The target is an XRE family transcriptional regulator from Paracoccaceae, or possibly one domain of it: MENEWPLILGTAYADHIGKSLYTVAARVGVHSRFFERLAGSSGCRVDTYNAVMGWFDENWPADLAWPEAVPRPSTRAPKRKRRAA

The starting design is a 92-residue minibinder: GPKFKSLEELAEFVKKLLEKYGPVEVSLPEELPEDLRDMGIIMVSIEFEDGTAVSFAMSLEKGPYPLEKGNEEFVKNNEYYKKLKEEFEKAQ

Predicted structure:
Amino acid sequence: MENEWPLILGTAYADHIGKSLYTVAARVGVHSRFFERLAGSSGCRVDTYNAVMGWFDENWPADLAWPEAVPRPSTRAPKRKRRAA
Amino acid sequence: GPKFKSLEELAEFVKKLLEKYGPVEVSLPEELPEDLRDMGIIMVSIEFEDGTAVSFAMSLEKGPYPLEKGNEEFVKNNEYYKKLKEEFEKAQ
């Protein structure tokens, strides 16, 4: 678990939609200062980390590239019952 | 109809109700980022000693609600969200 990954995703998402990190945190439903605290070297719980990563995976804009440095949760693959790997 | 006459009154209700459960941050419209300021809401953020943290919107008409559908189960399953919703409905 890398604290930098949610921040990278949050920053990219916020820039893409033209909103603040506060607004992104509110959309995700985590503490409004979640991303600001991560930038300040605060840790976060694994439960919260997983919820945030899952939210970005499920809600990532179709016209925004997922950052290559950030592992993507596999939650997108199984829901559509596709047979392709 | 609404039982609260202003967002400030609603914010005080939330602060008093939830204060005993942990740190509660309630943001009035003038404290919100520009894109949320005109939505007629307050934002409630809660962080507990067990590391649980949530945030959600609240309006005079709807009471508490998640801003995004994709995260609503995470927020709605929080016990303090449920308590606030219950108490808001009682106050109606």

The site centers on a target helix bearing Tyr22, Thr23, Ala26 and Arg27, and the following loop with His31, Ser32 and Arg33. Arg37 lies just beyond. The binder meets this surface with three strands, nearby loops and its second helix.

All structures and binding changes here come from computer prediction, not from experiments. Each mutant is built on and compared with the reference, the best design so far.

## I46D+D50Q

The binder's Ile46, on the second strand, has no lasting target contact, while Asp50, in a loop, grazes the target's Arg45. This mutant is predicted to show weaker binding than the reference. It has no reliable pose. Charge at position 46 may unsettle the strand, but the two mutations cannot be judged separately.

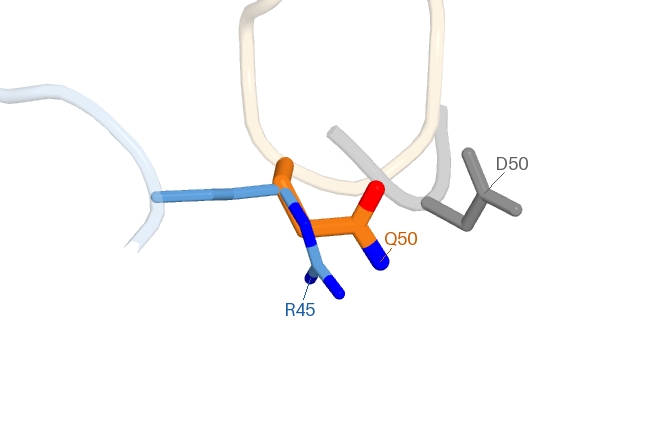
D50Q near the target's Arg45, with the mutant overlaid on the earlier pose (old side chain gray, new orange, target residues blue). Each close-up shows one of several predicted models, with close polar atoms joined by dashes; the text goes by what most predictions agree on, which may be fewer bonds.

## F74A

Phe74, on the binder's second helix, brushes the target's Val28 and Gly29. The computed result for F74A is tighter binding, and this mutant becomes the reference. Ala74 makes no persistent target contact, but the binder's Asn71 gains a hydrogen bond to the backbone of target Ala26. Removing the ring may let the helix settle differently.

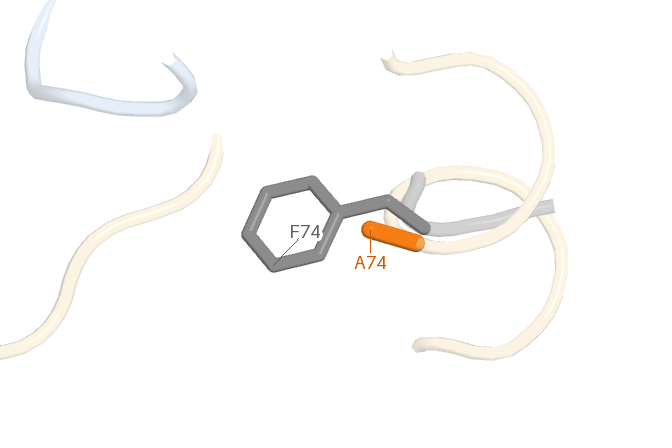
F74A, with the old binder overlaid on the new pose and no target residue close enough to draw.

## L36S

Leu36, in a binder loop, rests against the target's Tyr22. With L36S, predicted association is disfavored relative to the reference. No dependable pose emerges. A small, polar serine probably cannot replace leucine's nonpolar contact with the ring.

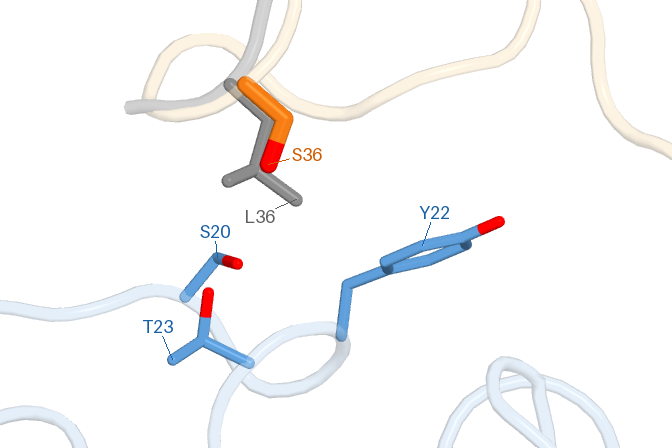
L36S beside the target's Ser20, Tyr22 and Thr23.

## S27H+M43F

In the reference, Ser27 on the binder's first strand hydrogen-bonds to the target's Arg33, and Met43 on the second strand just reaches the target's Ser32. Together, the mutations boost predicted affinity, and both are kept.

His27 lies against the target's Tyr22 and Arg33 and hydrogen-bonds to its Ser32, while Phe43 contacts both Tyr22 and Ser32. The rings plausibly fill the space around the tyrosine better, though neither can take sole credit.

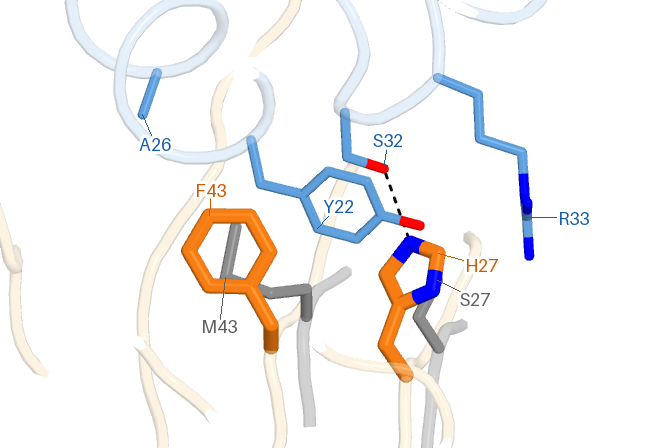
S27H+M43F with the target's Tyr22, Ala26, Ser32 and Arg33.

## L36Y+D50Y

The binder's Leu36 leans on target Tyr22, and its Asp50 lightly touches target Arg45 and Thr48. This double mutant is expected to show weaker binding than the reference.

Tyr36 contacts the target's Tyr22 and hydrogen-bonds to its Thr23. Tyr50 lies against target Arg45 and makes a backbone hydrogen bond to target Thr48. Elsewhere, the binder's His27 trades its hydrogen bond to target Ser32 for one to Tyr22, and other contacts shift. The added bulk may displace a better arrangement, with either mutation or both responsible.

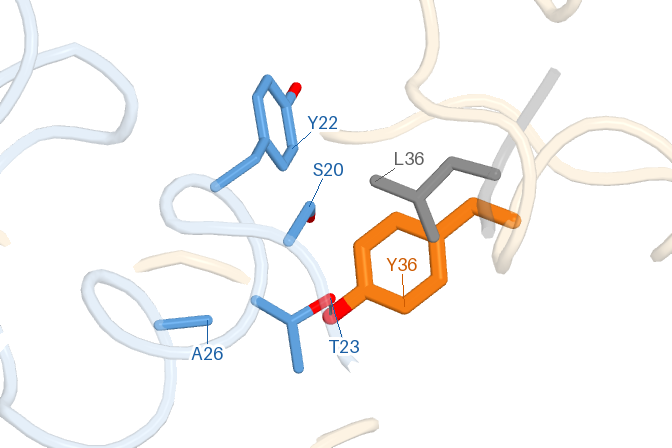
L36Y among the target's Ser20, Tyr22, Thr23 and Ala26.

## V54I

Val54, on the binder's third strand, makes no consistent contact with the target. Computed binding is about unchanged, so the reference stays. Ile54 also stays clear of the target, as one might expect of a conservative swap.

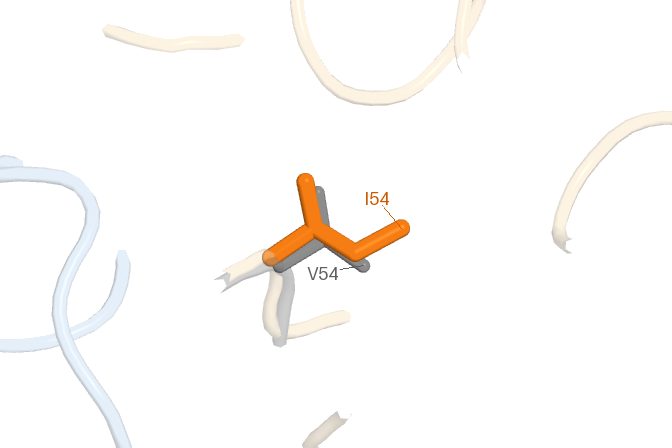
V54I, with no target residue near enough to show.

## E47L

Glu47, on the binder's second strand, touches the target's His31 and forms a salt bridge with its Arg37. For the binder carrying E47L, association is predicted to be less favorable. Leu47 keeps the His31 contact but cannot pair with arginine, the likely cost. The binder's Glu25 also loses its packing against target Arg33.

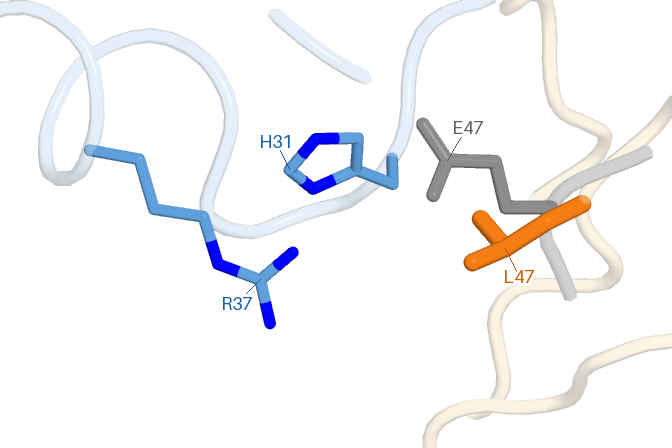
E47L next to the target's His31 and Arg37.

## E47I

Isoleucine now replaces the same glutamate, partner to the target's His31 and Arg37. The mutation severely compromises predicted affinity, leaving no trustworthy pose. Charge loss again seems the likely cause. Isoleucine's branching near the backbone might explain why it fares worse than leucine.

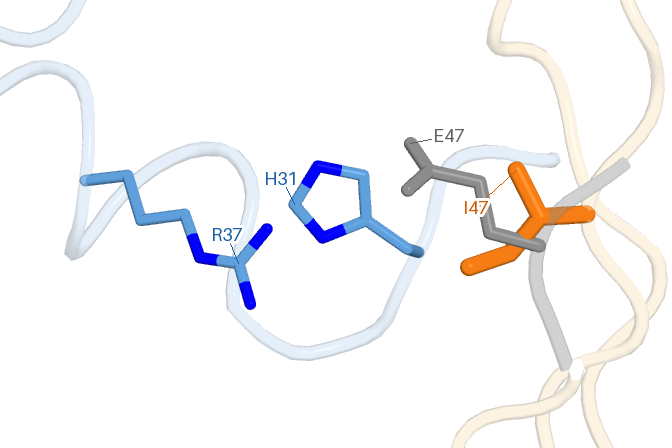
E47I with the target's His31 and Arg37.

## E68F

Glu68, in a binder loop, lies along the target's Arg27 and forms a salt bridge with it. The E68F mutant is predicted to bind far more weakly than the reference. Its placement is uncertain. Aromatic rings can stack on arginine, but here that apparently cannot replace an opposite charge.

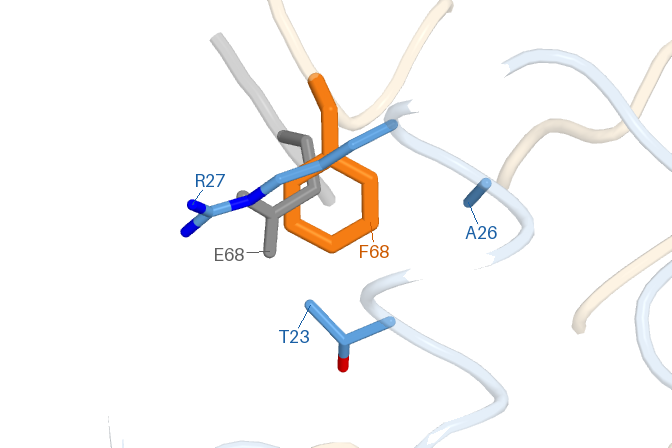
E68F near the target's Thr23, Ala26 and Arg27.

## E25K+L36S

Glu25, on the binder's first strand, contacts the target's His31 and forms a salt bridge with its Arg33, while Leu36 meets target Tyr22. Computed binding is much weaker, without a convincing pose. L36S was already unfavorable alone in an earlier reference. Lysine facing arginine probably adds repulsion, though E25K is not tested by itself.

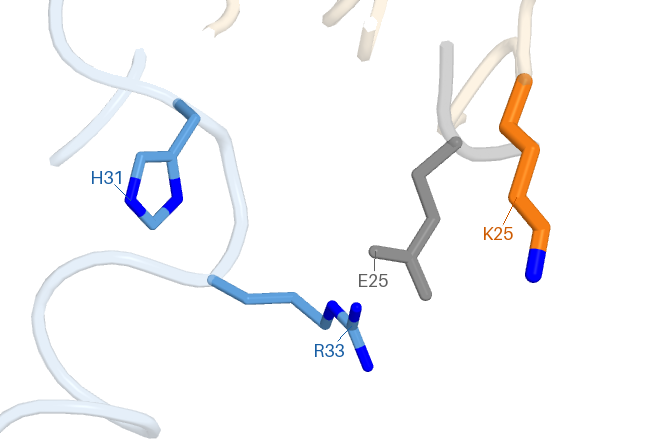
E25K beside the target's His31 and Arg33.

## H27E

The binder's His27 sits against the target's Tyr22 and Arg33 and hydrogen-bonds to its Ser32. With H27E, modelled association is strongly disfavored, and no pose is credible. Despite the nearby arginine, this spot seems to prefer a hydrogen-bonding ring to another acid, perhaps because the binder's Glu25 already pairs with that charge.

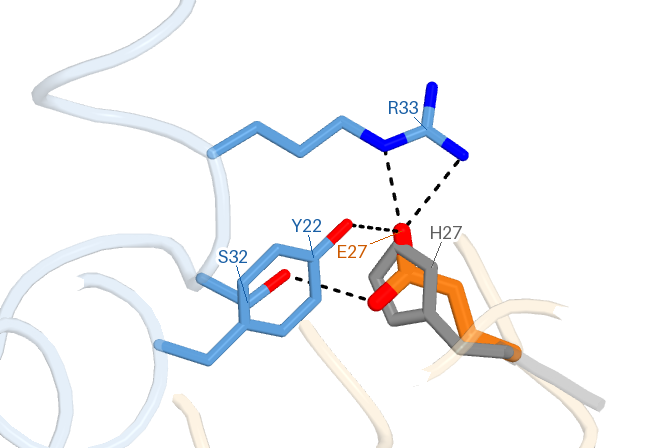
H27E among the target's Tyr22, Ser32 and Arg33.

## P33N

Pro33, in a binder loop, nestles against the target's Ser20 and Tyr22. The mutation sharply reduces predicted affinity. The complex has no well-defined pose. Proline likely both stiffens the loop and offers tyrosine a nonpolar surface, jobs that asparagine does poorly.

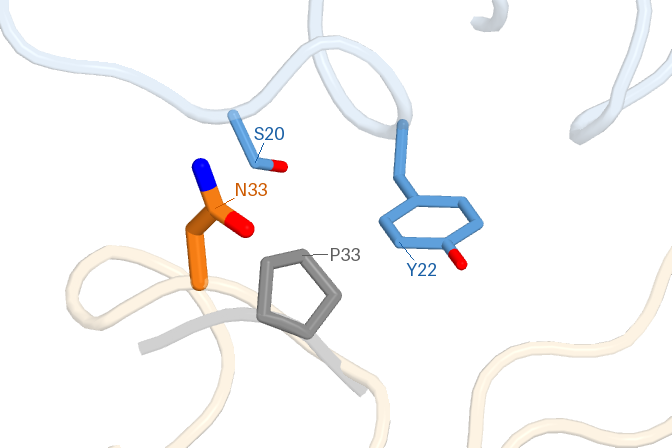
P33N near the target's Ser20 and Tyr22.

## G70A

Gly70, in the binder's second helix, has no regular contact with the target. The G70A mutant is predicted to show stronger binding, and becomes the reference. Ala70 now touches the target's Arg27, as does the binder's Asn71. The methyl group adds a little contact surface and may also steady the helix, since alanine favors helices more than glycine does.

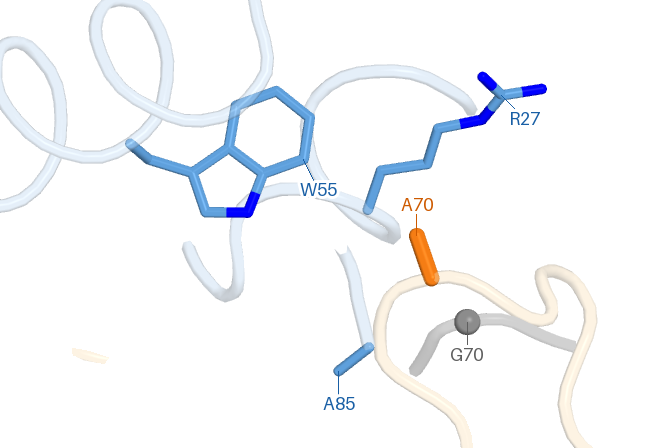
G70A with the target's Arg27, Trp55 and Ala85.

## L36P

In this reference, the binder's Leu36 only skims the target's Ser20, Tyr22 and Thr23. Computed binding with L36P is far weaker, and the pose is unreliable. Such light contacts hardly explain the drop. Proline may distort the loop that also carries the binder's Pro33 and Asp35.

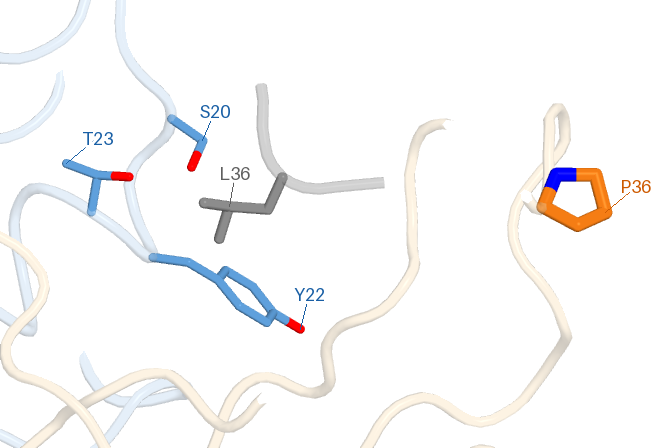
L36P overlaid on the earlier pose, near the target's Ser20, Tyr22 and Thr23.

## N71Y

Asn71, on the binder's second helix, hydrogen-bonds to the backbone of target Ala26 and touches target Arg27. For N71Y, predicted association is less favorable than for the reference. Tyr71 contacts both residues without the hydrogen bond, and the binder's Glu68 loses its packing on Arg27. The large ring may crowd this corner.

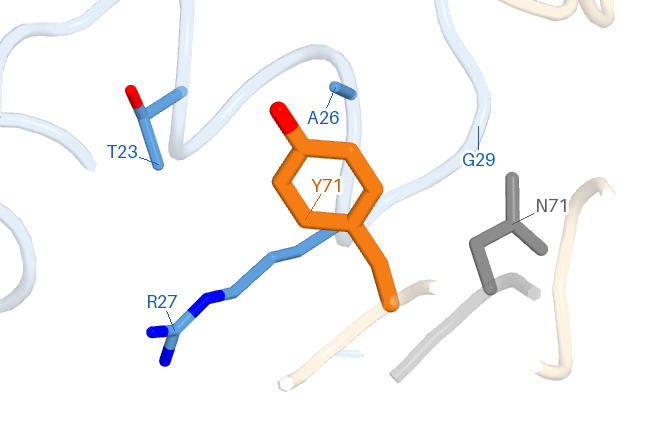
N71Y near the target's Thr23, Ala26, Arg27 and Gly29.

## N71A

Alanine now replaces the same asparagine, with its contacts to the target's Ala26 and Arg27. The mutation raises predicted affinity and is kept.

Ala71 touches both target residues. The binder's Ser45 and Ser55 gain hydrogen bonds to target Ser32, and its Leu67 reaches target Thr23, although some packing is lost elsewhere. Both alanine and tyrosine give up asparagine's hydrogen bond, so size probably separates their outcomes.

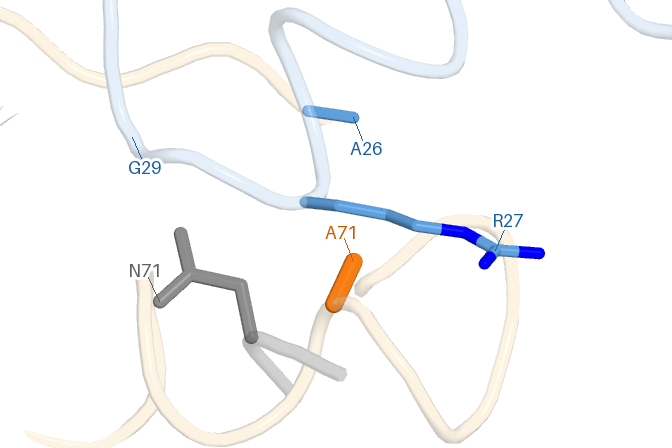
N71A beside the target's Ala26, Arg27 and Gly29.

## What this target wants

The best design carries S27H+M43F+G70A+N71A+F74A. It has a confidently modelled interface and is predicted to bind far better than the start: GPKFKSLEELAEFVKKLLEKYGPVEVHLPEELPEDLRDMGIIFVSIEFEDGTAVSFAMSLEKGPYPLEKAAEEAVKNNEYYKKLKEEFEKAQ

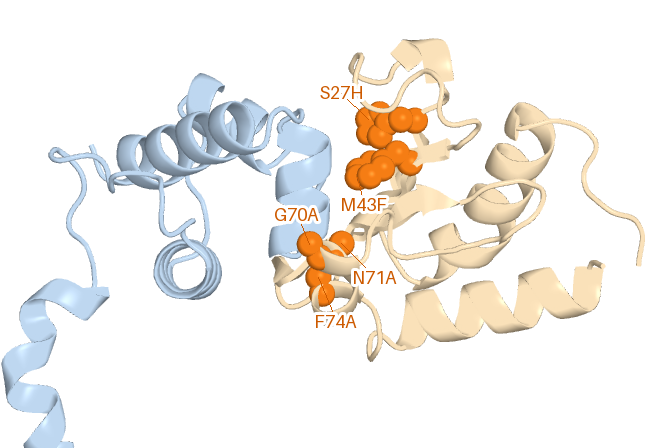
The final complex, with the target pale blue, the binder pale orange and side chains that differ from the start as orange spheres.

The predictions favor acids facing the target's arginines: binder Glu47 for Arg37, Glu68 for Arg27 and, on less direct evidence, Glu25 for Arg33. Around the target's Tyr22, they favor rings and nonpolar surface from binder His27, Phe43, Pro33 and Leu32, with leucine retained at position 36.

The binder's Ser45 and Ser55 hydrogen-bond to the target loop spanning Val30 to Ser32, and its Asp35 to target Ser20 and Thr23, although these positions go untested. On the binder's second helix, small side chains do best, with alanine at 70, 71 and 74.

The same predictions argue against hydrophobic replacements for Glu47 or Glu68, glutamate at 27, asparagine at 33, serine or proline at 36, and a bulky ring at 71.